The target was a putative restriction endonuclease domain-containing protein from Cyanobacteriota.

Target sequence: MPTTSIRLQLEPGEKITLQPLSWQRFEAILSDLGEKRSSRIAYANGILEIMAPLPEHERTKVLLADLVKILLKFQKRAWEPLGSTTFKREGMVAGIEPDDCFYIQNYQAVIGKNRLDLTQDPPPDLALETDVTSKTELEAYEALSVPELWIYADDKLTVNVLVTNKYIESQTSPTFPDIAVVDIIPQYIRRGKVVGVSQALDEFEAFIHTSWQKSPSANEPE

Starting minibinder sequence: MEITIPGKNRTVVIQLDGDDVKVTDKDDGEYYIKIPNDKDLDDFKIIVDENEDGYLEIDIILKE

The predicted pose of the binder on its target:
């Protein structure tokens, strides 16, 4: 008997949506995908998205994460990056693989861990997305209680802060409350396109060093 | 039967909640694949591979 099949070929930047999927069916698909892949997934409310990477966003993804690391290092804050680690929890019926993510307040909980169990491990403090973010992605991040989500798209940075299980766009980052990240991050990402990534990072580092010398040592007794 | 959905900048939605698999392509409209009455949605096998050019190849196969 002939086998009926649907064949799809996703070009870079395209996605497919499968719905409705039970949690068990989602986990079976995730297991079949394996860990050695360039595709990313989002699962929430019975909807699974599988997304092909877009090469022109890969450089931006790396640069955005490097700018975050420069800020953290100059603030002398410890952090653990977990990249596109799969975050999922059956009790919330949600899963997500971010472009990048950081453990900052909870960094010690994940030192040396390559796989996480969100019944025992916290979610990342900060997740990064370098493209327009779908409803399913937002719902997965909300369900997994990621406190802060940055979306860089269309040469703009949007800071999303989790308030009562929903993201609210904010002009300030709780992670970097004294830094105008909404303004300066896009400037240096654009600068990298003009002068190259390494020079943009050097310029950013110098800028932050100047700004920090004016701010962090200002706790003088009055 | 094999259905190839070619595309750029497309979103394809595959609905698995009826007696048929409904494929909605933004540019091509709707397509239905009939599921035999003695099968359910758990009889589908989904295979996802990445080819040498970085494209994702997704096959949704009704098991015998």

Nothing here was measured: all structures and outcomes were computed predictions.

## Candidate 1

Computationally, the binder carrying I5->M/Y55->F/I58->T bound comparably to the working design, at this point the starting sequence. Binder M5 still lay against target L8 but lost its backbone hydrogen bond to R7. The smaller, more polar T58 let go of target L10, while F55 picked it up, so losses and gains may have balanced. The edits were not kept.

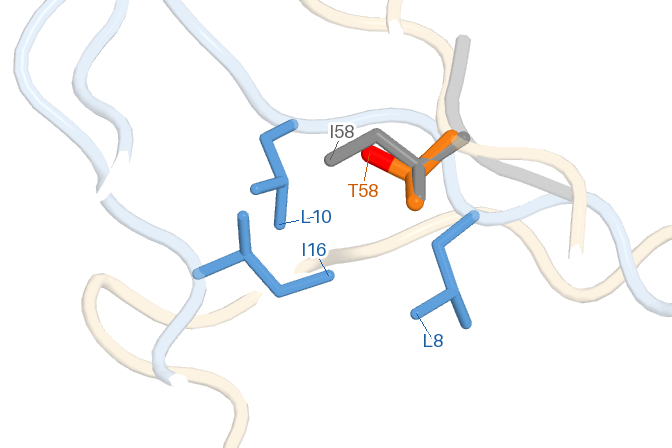
I58->T beside target L8, L10 and I16, with the old side chain gray, the new one orange and target residues blue. These views use one predicted model apiece and draw its polar contacts as dashes; a bond that most other predictions lack is treated as absent in the text.

## Candidate 2

Relative to the working design, N9->K/I14->Y/L62->N seemed to disfavor predicted complex formation, and was dropped. Binder N9 had hydrogen-bonded through its backbone to target E14, I14 had rested on target I16, and L62 on target T4. No reliable pose emerged, leaving the cause unresolved.

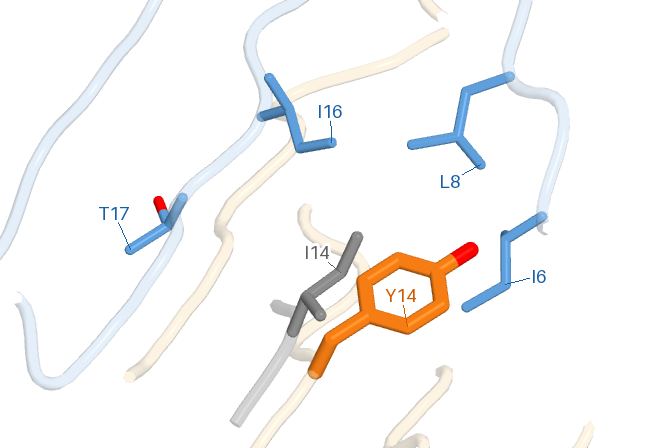
I14->Y laid onto the earlier pose, near target I6, L8, I16 and T17.

## Candidate 3

In a word, the prediction for K8->N/L56->V/L62->N was neutral. Binder N8 lost the contact with target E11, V56 no longer reached target S39, and N62 gave up side-chain contact with target T4. V56 and N62 both retained their backbone hydrogen bonds, which may explain the tolerance. The working design stood.

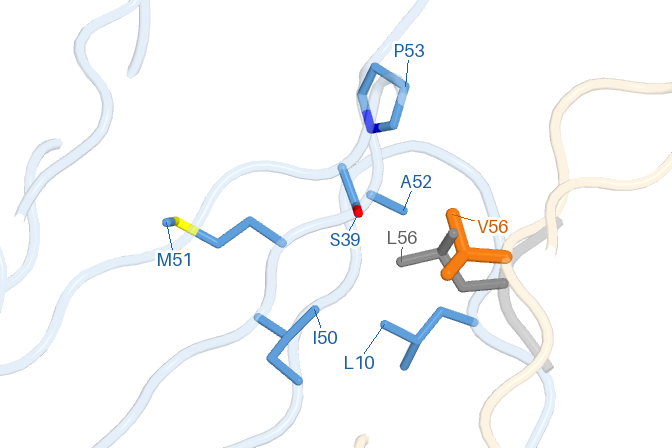
L56->V among target L10, S39, A52 and P53.

## Candidate 4

The binder carrying Y31->V was predicted to bind comparably to the working design. Neither side chain at this strand position touched the target consistently, which probably left little to change. Y31 stayed.

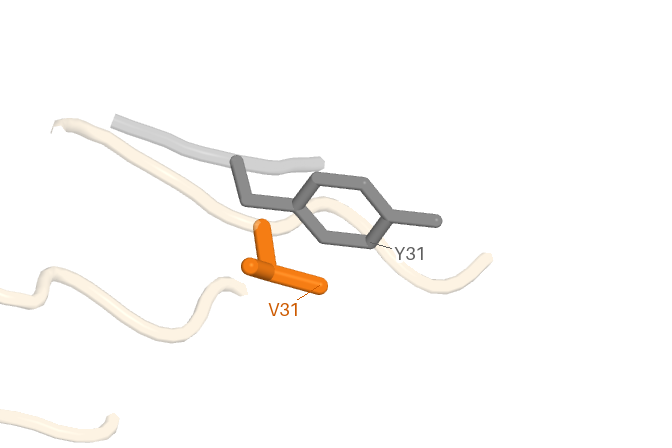
Y31->V, with no target residue close enough to draw.

## Candidate 5

I5->R/R10->E/I58->K seemed to leave modelled complex formation unaffected, and was not adopted. Binder R5 traded target L8 for salt bridges with E11 and E14, while binder E10 and K58 lost steady contact. The pose was different, so the tie did not show that charges suited the original arrangement.

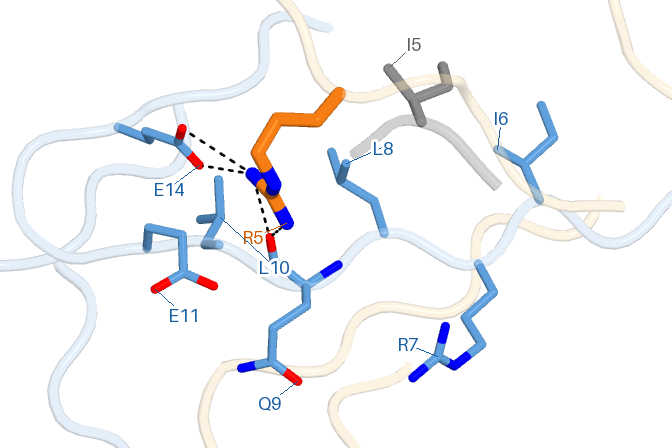
I5->R near target L8, Q9, E11 and E14.

## Candidate 6

Summed up in a word, I14->A/Y55->R/L56->Y was worse in the prediction, and was discarded. Binder I14 had contacted target I16, Y55 the Q9 to P12 stretch, and L56 target L10, S39 and A52. Disturbing these largely nonpolar contacts together may have been too much, but the complex was too uncertain to tell.

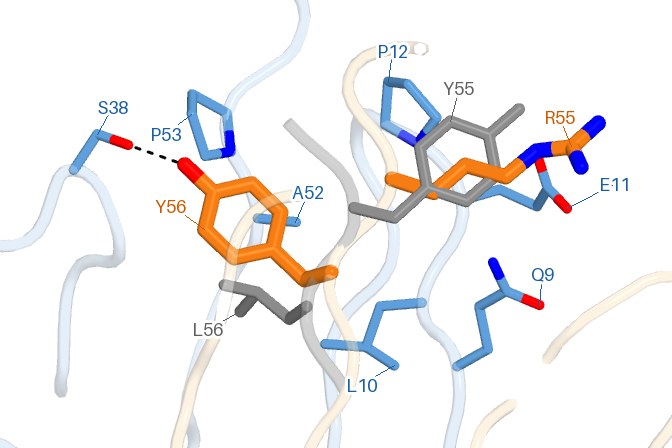
L56->Y and Y55->R near target Q9, L10, E11, P12 and A52.

## Candidate 7

Computationally, the Q15->L binder bound about as well as the working design. Its Q15 had only grazed target Q19, and leucine found no lasting partner, so apparently little was at stake. Q15 was retained.

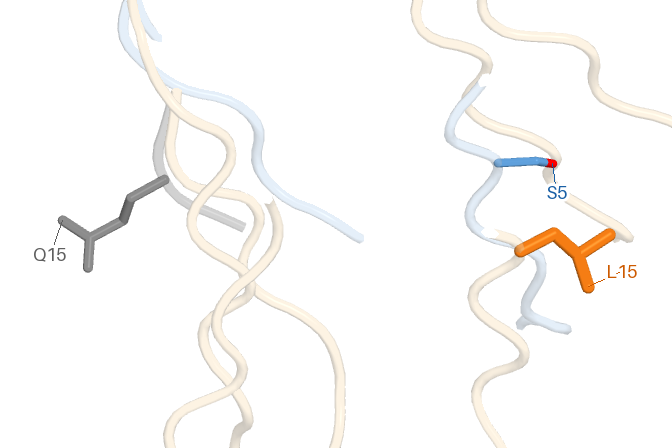
Q15->L near target S5, with the old binder laid onto the new pose.

## Candidate 8

Against the working design, E2->R/E50->R/L56->M appeared to disfavor complex formation in the model, and was set aside. Binder E2 had formed a salt bridge with target R7, E50 a hydrogen bond with S38, and L56 had sat against L10. Reversing the charge beside R7 might have caused repulsion, but no dependable pose was available to confirm it.

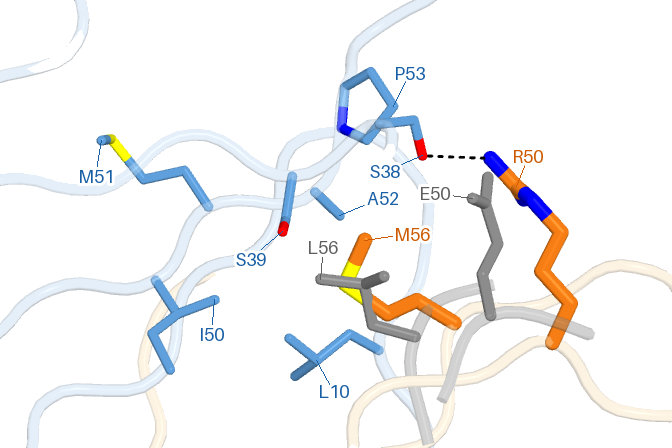
L56->M and E50->R near target L10, S38, S39 and A52.

## Candidate 9

The one-word prediction for R10->N/D59->E/E64->N was better. Binder E59 kept the salt bridge to target R7 and, presumably through its extra length, also lay along R7 and hydrogen-bonded to S5. Binder N10 bonded to the backbone of target Q9 in place of R10's link to E14, and N64 moved from target T3 to P2. The pose shifted too, so no single edit could be credited. This became the working design.

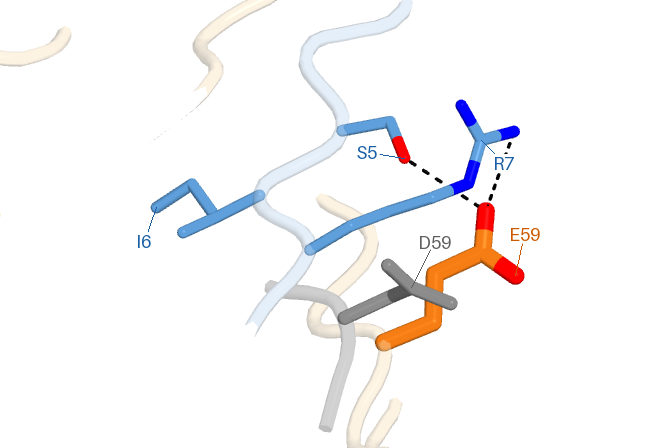
D59->E beside target S5, I6 and R7.

## Candidate 10

Computationally, the binder carrying P6->N/E30->N/D38->E bound favorably compared with the working design, and replaced it. Binder N6 lost proline's contact with target L10, and neither N30 nor E38 engaged the target steadily, so these contacts did not explain the gain. Nearby, binder I5 reached target L10 and N9 hydrogen-bonded to E14, perhaps because the backbone had more freedom without proline.

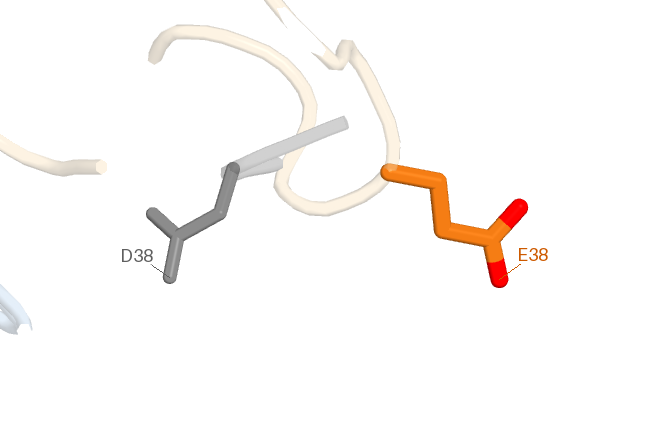
D38->E, with the old binder laid onto the new pose and no target residue within drawing range.

## Candidate 11

Relative to the working design, I46->L/Y55->F/K63->A seemed to hinder predicted complex formation, and was rejected. Binder L46 still met target I29 but lost a backbone hydrogen bond to D32, while A63 shed only faint contacts. F55 added target L10, as it had in neutral candidate 1. The cost may have arisen elsewhere, since binder M1, I3 and I5 lost contacts with target L21, L18 and L10, respectively.

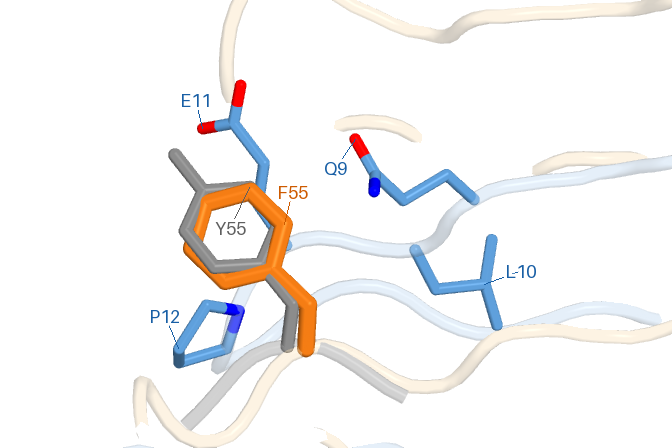
Y55->F beside target Q9, L10, E11 and P12.

## Candidate 12

In a word, N10->R/E59->D/N64->E was predicted to be worse. It undid candidate 9. Binder R10 formed salt bridges with target E11 and E14 but lacked N10's contact with L10. The shorter D59 kept only its salt bridge to target R7, and binder E64 remained marginal. Close fit seemed to matter more than added charge pairs, and the working design was kept.

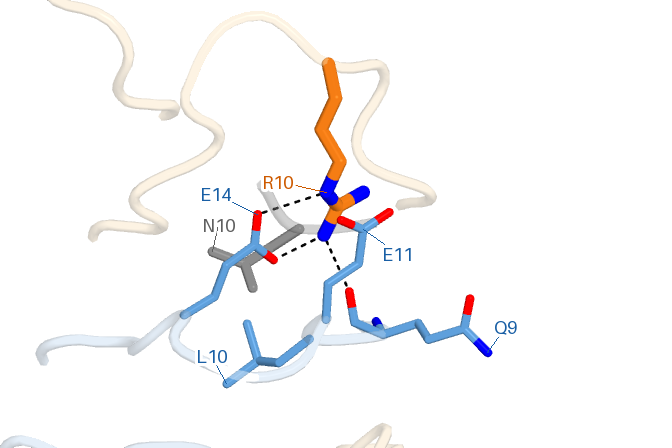
N10->R near target Q9, L10, E11 and E14, with the old binder laid onto the new pose.

## Candidate 13

Computationally, the binder carrying I5->D/F44->W/Y55->L bound far less favorably than the working design, and was abandoned. Binder I5 had nestled among target L8, L10 and I16, whereas D5 made no steady contact. W44 lost target I29, L55 lost E11, and the pose shifted. An acid plausibly suited that greasy patch poorly, although the edit was not isolated and arginine had been tolerated at position 5 in another pose.

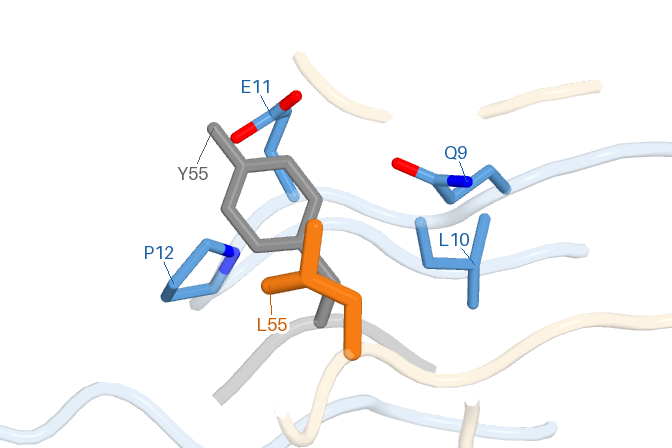
Y55->L near target Q9, L10, E11 and P12.

## Candidate 14

N6->K/I14->V/Q15->N seemed to strongly disfavor modelled complex formation, and was not kept. Binder K6 stayed peripheral, V14 still touched target I6, and N15 preserved the backbone pairing with target S5. Binder N10 lost a hydrogen bond to target E14, but the contacts hardly explained so large a drop.

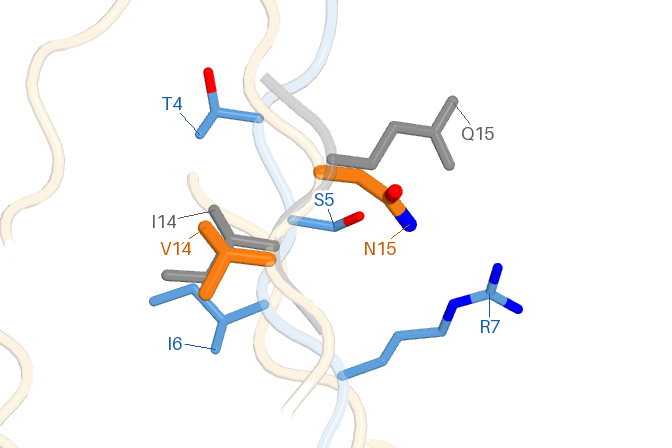
Q15->N and I14->V along target T4, S5, I6 and R7.

## Candidate 15

Put in a word, the prediction for F44->I was better, and the edit entered the working design. Binder F44 had touched R25 and I29 on the target's helix, whereas I44 touched only R25. Meanwhile, binder E38 gained hydrogen bonding with target S22, and binder M1 moved from target L21 to P20. The smaller side chain may have let the binder settle differently against this surface.

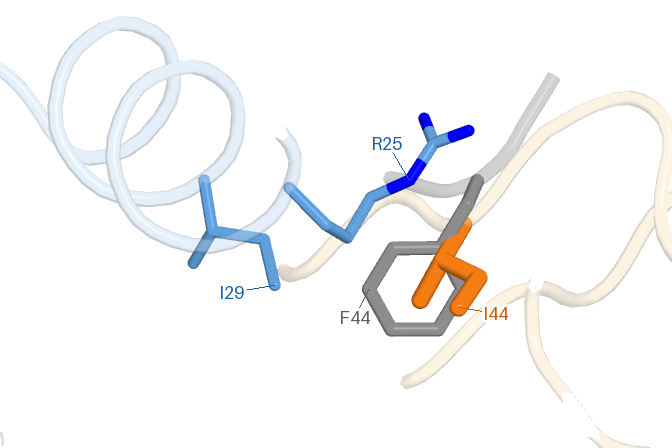
F44->I beside target R25 and I29.

## Candidate 16

The binder carrying E38->V/E50->D/I61->F was computed to bind much less favorably than the working design, which stood. Binder V38, with no polar side chain, lost the hydrogen bonds to target S22 and the contact with R25. D50 still bonded to target S38, and F61 gained S5. Position 38 was thus a plausible source of the loss, though it was not tested alone.

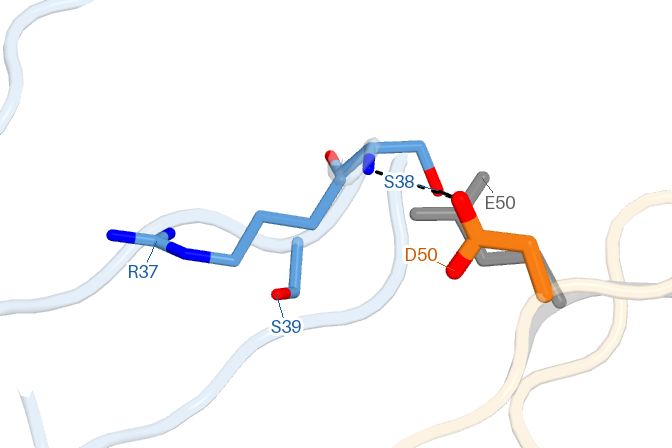
E50->D beside target R37, S38 and S39.

## Candidate 17

Relative to the working design, T4->K seemed to leave predicted complex formation unchanged. Either binder residue paired with target T17 through the backbone, which probably made the side chain unimportant. T4 was retained.

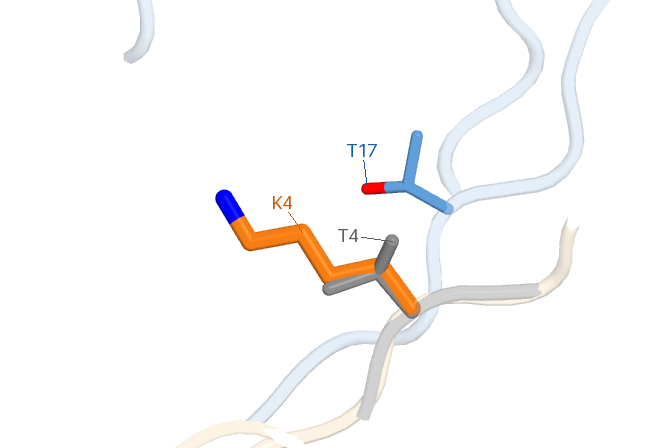
T4->K opposite target T17.

## The final design and what the target favored

The best design was candidate 15, predicted to bind far better than the start. It carried P6->N/R10->N/E30->N/D38->E/F44->I/D59->E/E64->N.

Final sequence: MEITINGKNNTVVIQLDGDDVKVTDKDDGNYYIKIPNEKDLDDIKIIVDENEDGYLEIEIILKN

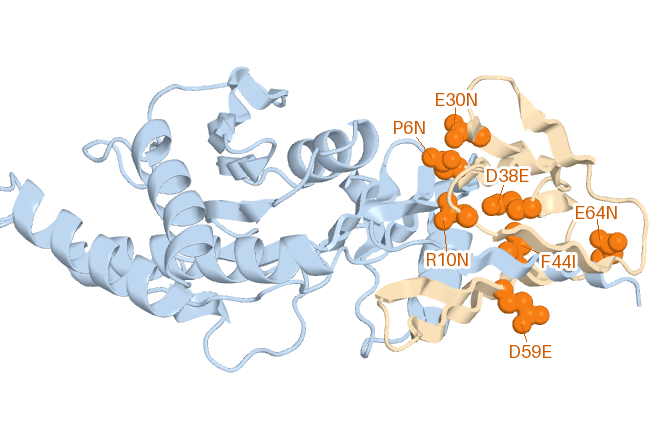
The whole final complex, with the target pale blue, the binder pale orange and side chains that differ from the start as orange spheres.

The predictions favored a binder that paired its strands with the target's. In the confidently modelled final complex, binder residues 56 to 64 ran along target L10 to P2. The first two binder strands had swapped partners since the start: residues 11 to 17 now followed target Q9 to T3, and E2 and T4 paired with target Q19 and T17.

Nonpolar side chains filled in around this framework. Binder I5 and I58 covered target L8 and I16, I14 and I33 met I6, and L56 reached A52 and P53. Binder I46 and V48 lay against the helix at target I29 and L33, with isoleucine preferred to phenylalanine at binder position 44, the only gain traced to one edit.

At the polar edges, the models favored binder E59 reaching target S5 and R7, E38 bonding to S22, asparagines 9 and 10 beside E14, and Y55 against E11 and P12. Binder D43 and K45 supplied opposite charges to target R25 and D32.

The predictions argued against an acid at binder position 5, a nonpolar residue at 38, shortening residues 14 and 15, and reversing the charges at 2 and 50. Each warning came from combined edits and so remained tentative.